Designing a minibinder for a radical SAM protein from Streptosporangiales

Target sequence: MGFLALIDARIEINSVVMSTMCKKVTLPFTTDELETTTFGGSGWRTRIGGLKDAAVEFDWNQDFASSQTDALLWDLWDSGAVIPVNVRPTSASVGATNPEYQGNALPSQYQPFDASVGDLAGVSTKWPGSGAWARAVA

Starting binder: SPAERARRRRLERQRRRLVRQLQRLQEEIQQVWERRQRTRAALAAARARGSGDAEALAARVARLRRQMYALRSQIHQVYAQLKEVLRQLAQ

All structures and binding effects described here are predicted by models, and none is an experimental measurement.

1. Problem: What does L22→Y do in helix 1 of the starting binder, the first baseline? Solution: Predicted binding is far weaker. Binder L22 rests against target F113, a nonpolar pairing, while the variant has no reliable placement on the target. The larger tyrosine may be hard to accommodate in this particular sequence, but no specific clash is established.

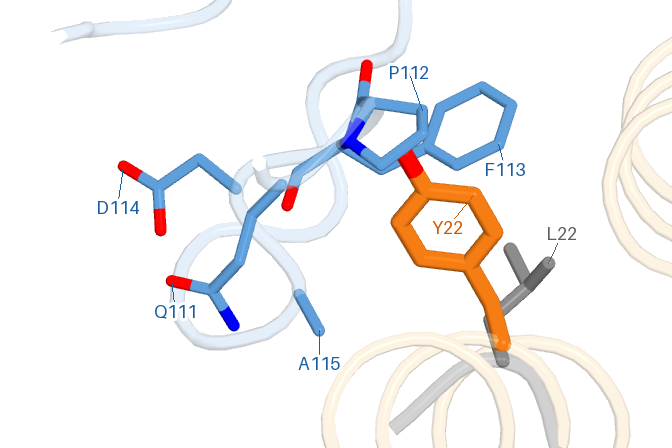
L22→Y overlaid on the baseline pose near target Q111 to A115, with the old side chain gray, the new one orange and target residues blue. In every panel, a dashed line is a polar contact in that particular model; the text counts only contacts that most of the models share.

2. Problem: How does L86→N, in binder helix 2, fare? Solution: It is predicted to be neutral and is not kept. The leucine lies against target L120, whereas the polar asparagine only grazes G118 and L120. Binder Q30 gains a hydrogen bond to target W77, which might offset the lost packing.

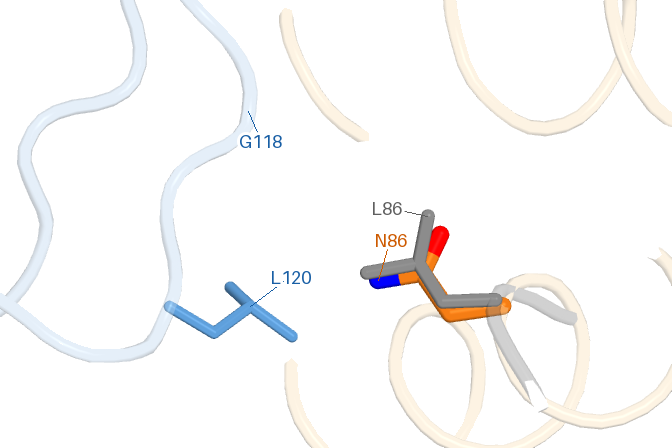
L86→N beside target G118 and L120.

3. Problem: What follows from Y69→I in binder helix 2? Solution: The variant scores far below the baseline. The tyrosine both packs against and hydrogen-bonds to target W74 and D78. Isoleucine has neither the ring nor the hydroxyl, which probably explains why no dependable complex is modelled.

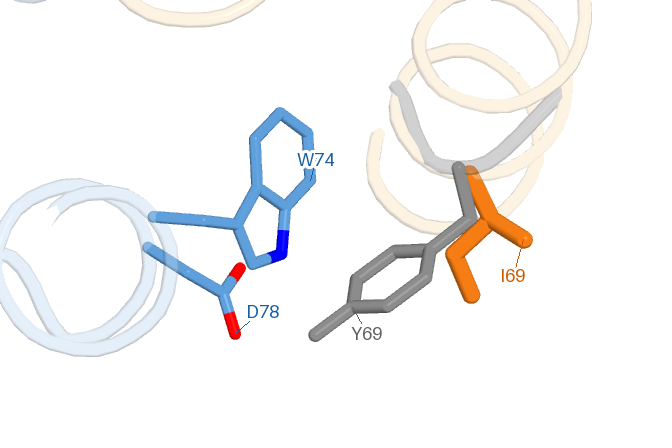
Y69→I overlaid on the baseline pose, with target W74 and D78.

4. Problem: What happens when Q14→E accompanies L22→Y in binder helix 1? Solution: Computed binding goes down sharply. Binder Q14 has no lasting contact with the target, L22 meets target F113, and the variant's position is uncertain. L22→Y gives the same result alone, so the added negative charge need not be the cause.

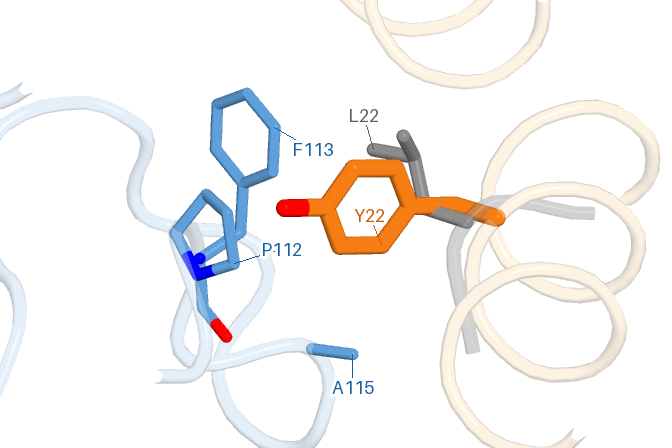
L22→Y overlaid on the baseline pose, with target P112, F113 and A115.

5. Problem: How does the binder respond to L22→Y with L86→N? Solution: This variant is far inferior by the score. It replaces the leucines that meet target F113 and L120, and no clear binding arrangement emerges. Given the single substitutions on this baseline, L22→Y is the likelier cause.

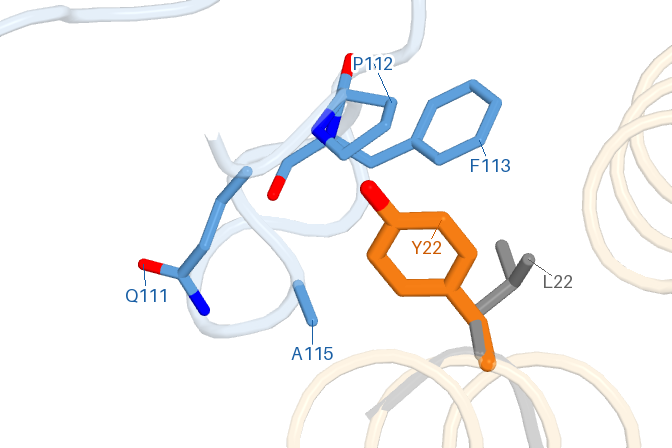
L22→Y overlaid on the baseline pose, with target Q111, P112, F113 and A115.

6. Problem: What is the effect of Y79→W in binder helix 2? Solution: Predicted binding is weaker. The tyrosine nestles among target F64, F113 and L120, a hydrophobic cluster suited to an aromatic ring. With tryptophan the complex becomes uncertain, perhaps because the double ring is too bulky for that space.

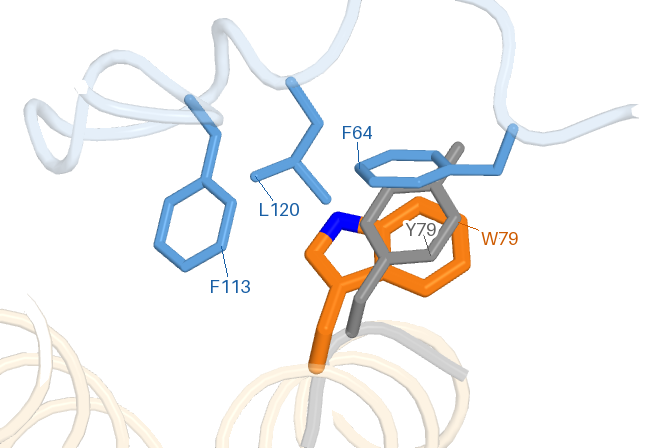
Y79→W with target F64, F113 and L120.

7. Problem: What do T39→V in binder helix 1 and S51→G in the binder's loop do together? Solution: The variant scores about level with the baseline, which stays. Each substitution removes a hydroxyl, but neither position engages the target consistently before or after, in keeping with the unchanged result.

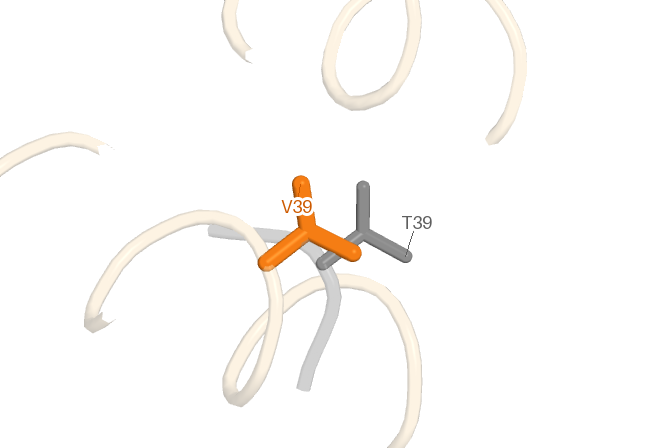
T39→V, with no target residue near enough to draw.

8. Problem: Where does Q37→M, in binder helix 1, leave the design? Solution: Computed binding goes up greatly, and this variant becomes the baseline. The glutamine only brushes target G80, while methionine packs against it. Glycine leaves its backbone exposed, and a flexible nonpolar side chain can plausibly cover that surface without burying a polar amide.

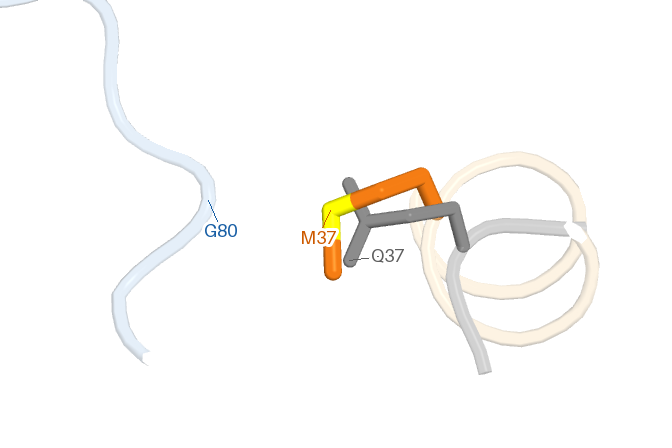
Q37→M beside target G80.

9. Problem: With M37 in place, what comes of Q26→Y and R36→I in binder helix 1? Solution: The pair is predicted to be strongly deleterious. Binder Q26 lies against target Q111 and F113 and hydrogen-bonds to the F113 backbone. Binder R36 makes a salt bridge and a backbone hydrogen bond with target D78. Isoleucine can form neither, and tyrosine is bulkier than glutamine. The variant finds no reliable placement, and either substitution could be responsible.

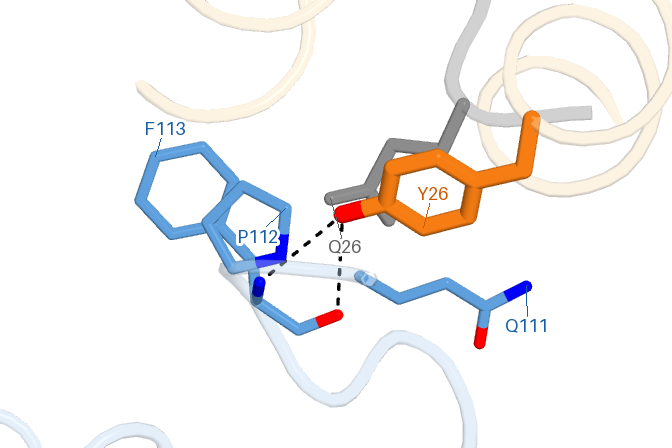
Q26→Y with target Q111, P112 and F113.

10. Problem: How does L86→V in binder helix 2 compare with the baseline? Solution: Predicted binding is essentially unchanged, and leucine is retained. In this baseline the leucine only skims target G118, and the shorter valine makes no consistent contact, so there seems to be little to lose.

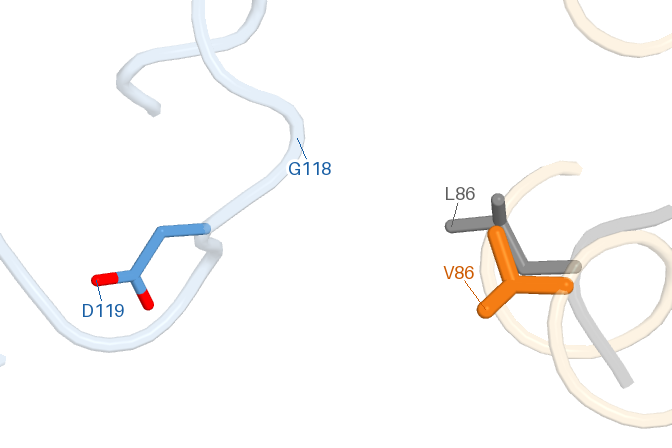
L86→V near target G118 and D119.

11. Problem: What results from R36→K and R40→K in binder helix 1? Solution: The variant scores far below the baseline. Binder R36 pairs with target D78, while R40 hydrogen-bonds to the backbone of target S79 and G80 and rests on G80. With lysines, the model settles on no convincing complex. Charge is preserved, so arginine's reach and multiple hydrogen-bond donors probably matter at one or both positions.

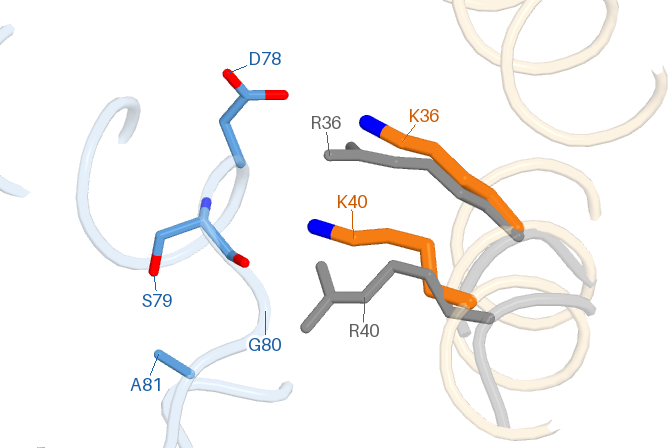
R36→K and R40→K overlaid on the baseline pose, with target D78, S79, G80 and A81.

12. Problem: What about Q26→R in binder helix 1 with H76→K in helix 2? Solution: Computed binding drops steeply. Both original residues touch target F113, and Q26 also bonds to its backbone and meets target Q111. The variant's placement is uncertain. Two long, charged side chains may suit this aromatic patch poorly, though their effects cannot be separated.

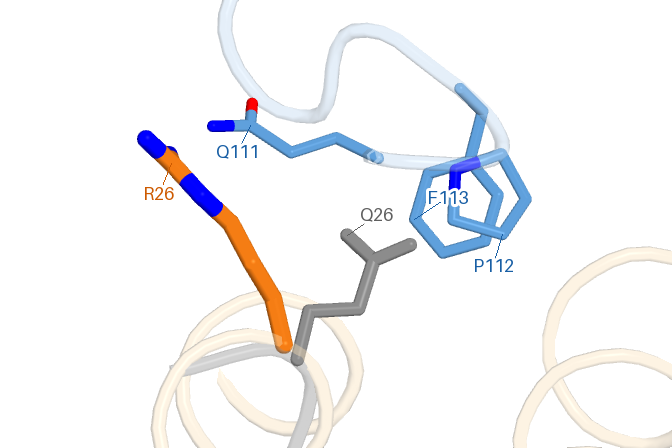
Q26→R with target Q111, P112 and F113.

13. Problem: What do R20→Q and L22→Y do in binder helix 1? Solution: The variant is superior by the score and becomes the baseline, carrying both substitutions along with M37. Binder Y22 keeps leucine's contacts with target F113 and A115, adds Q111, and hydrogen-bonds to the F113 backbone, which leucine's side chain cannot do. Binder Q26 leaves F113 and bonds to the backbone of target Y110. Binder I75 also loses F113, while M68 gains target W74 and H76 gains target F64. Position 20 has no stable contact with either residue. Tyrosine's different showing here may depend on M37, Q20 or both, and neither new substitution can take the credit alone.

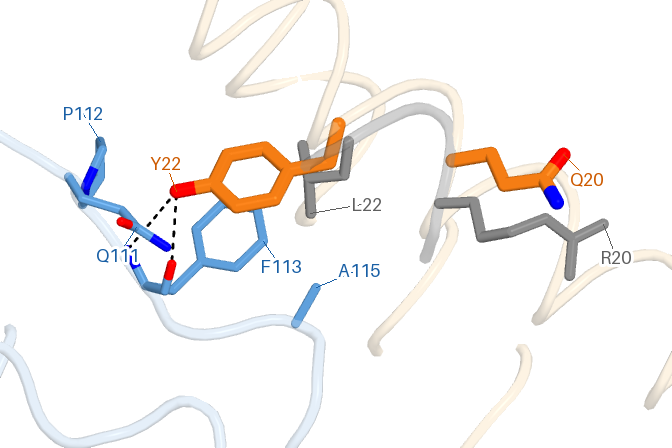
L22→Y and R20→Q, with target Q111, P112, F113 and A115.

14. Problem: How does this baseline take S51→G in its loop with Y69→I in helix 2? Solution: Predicted binding is much weaker. Binder Y69 again supplies packing and hydrogen bonds to target W74 and D78, and the variant has no well-defined bound position. Y69→I is the probable cause, since it is deleterious alone in the starting binder, whereas S51→G belongs to an earlier neutral pair.

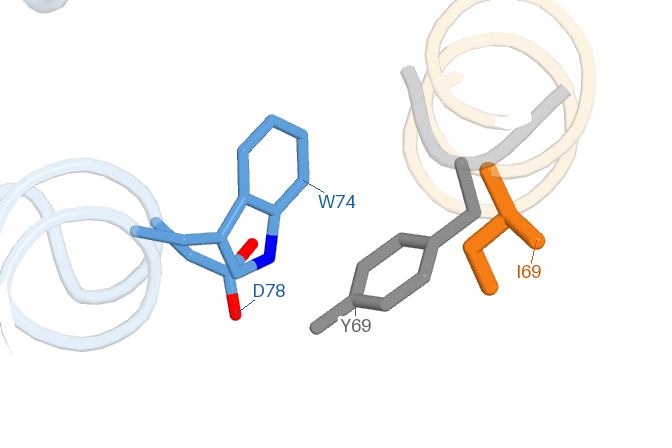
Y69→I overlaid on the baseline pose, with target W74 and D78.

15. Problem: What does L86→N do in helix 2 of the current baseline? Solution: It is predicted to be highly deleterious. Binder L86 packs against target L120 here, and with asparagine no trustworthy complex is modelled. Losing that nonpolar contact may matter, but the starting binder loses it without penalty, so the contacts alone do not explain the difference.

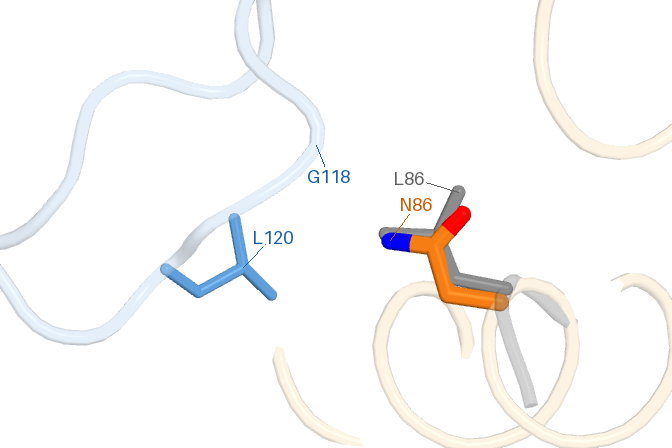
L86→N overlaid on the baseline pose, with target G118 and L120.

16. Problem: What is the outcome of L82→I and K83→I in binder helix 2? Solution: The variant scores below the baseline. Position 82 moves from target L120 to F113, while I83 packs against L120, which the lysine only grazes. Nonpolar contact persists, so the contacts offer no clear explanation. Adjacent β-branched residues may suit the helix less well.

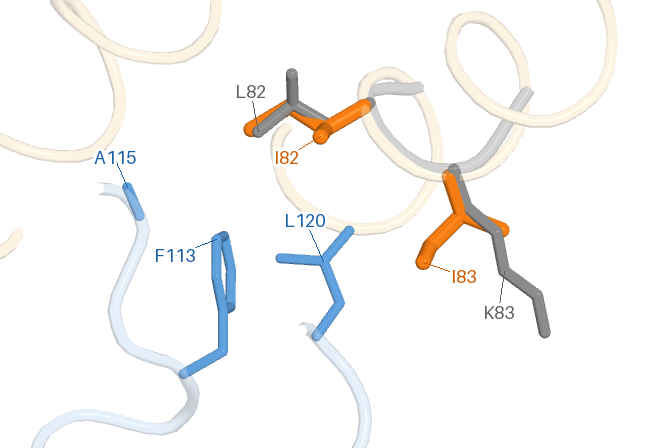
L82→I and K83→I with target F113, A115 and L120.

17. Problem: What does Q31→R change in binder helix 1? Solution: Computed binding goes down markedly. Neither glutamine nor arginine holds a contact with the target, yet the binder shifts its position. Direct contacts do not account for this, and an indirect effect of the added charge is only a possibility.

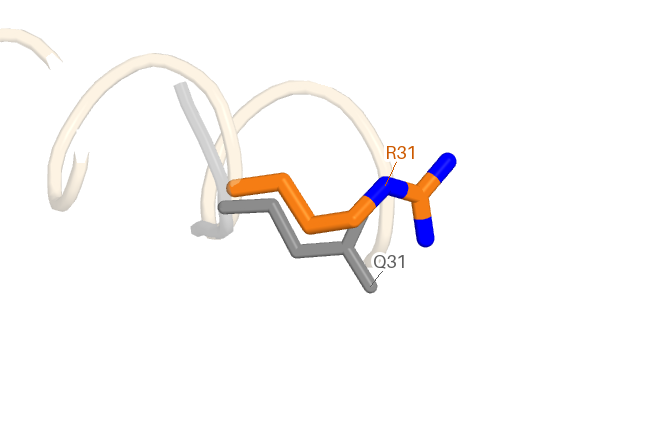
Q31→R with the old binder overlaid on the new pose and no target residue near enough to draw.

18. Problem: How do T39→V in binder helix 1 and L86→N in helix 2 fare together? Solution: The variant is far inferior by the score. Binder T39 has no regular partner on the target, L86 meets target L120, and the variant cannot be placed with confidence. L86→N alone has the same effect on this baseline, making it the likely cause.

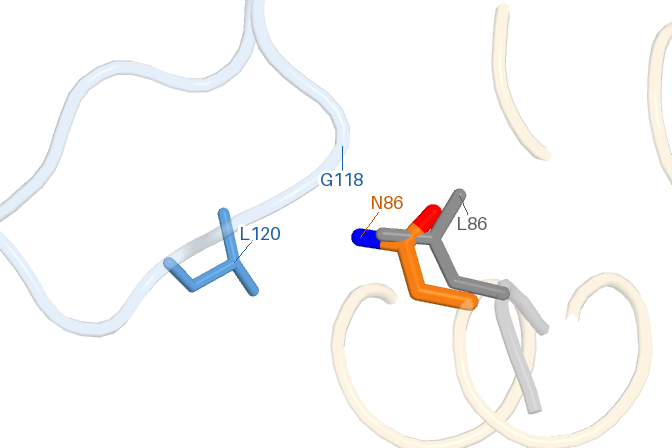
L86→N overlaid on the baseline pose, with target G118 and L120.

The best design is variant 13, which carries R20→Q, L22→Y and Q37→M. It scores far above the starting binder, and its interface is predicted with confidence.

Final binder: SPAERARRRRLERQRRRLVQQYQRLQEEIQQVWERRMRTRAALAAARARGSGDAEALAARVARLRRQMYALRSQIHQVYAQLKEVLRQLAQ

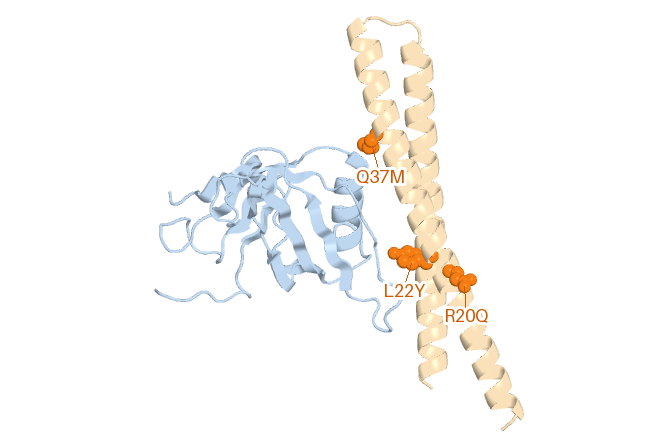
The whole final complex, with the target pale blue, the binder pale orange and the side chains that differ from the start as orange spheres.

Around target W74 and W77, the predictions favor aromatic and nonpolar side chains, supplied by binder I29, W33, M68 and Y69. Y69 also hydrogen-bonds to target W74 and D78, and isoleucine is a poor replacement. Beside this patch, the favored design uses arginines: binder R36 and R65 pair with target D78, R72 pairs with D70, and R40 bonds to the S79 backbone. Methionine at binder position 37, covering target G80, gives the clearest predicted gain from a single substitution.

Along the target loop from S108 to A115, the predictions favor packing combined with backbone hydrogen bonds. Binder Q30, Q26 and Y22 bond to target S108, Y110 and F113 respectively, and binder V19 covers A115. Tyrosine at position 22 is favored only in the design that also has M37 and Q20. The hydrophobic cluster of target F64, F113 and L120 takes binder Y79, with H76 against F64 and L82 and L86 against L120.

The predictions argue against tryptophan at binder position 79 and, in the final design, asparagine at 86 or arginine at 31. They also disfavor the pairs R36→K with R40→K, Q26→Y with R36→I, Q26→R with H76→K, and L82→I with K83→I. Because one substitution can fare very differently from one baseline to another, each is best judged in the sequence that will carry it.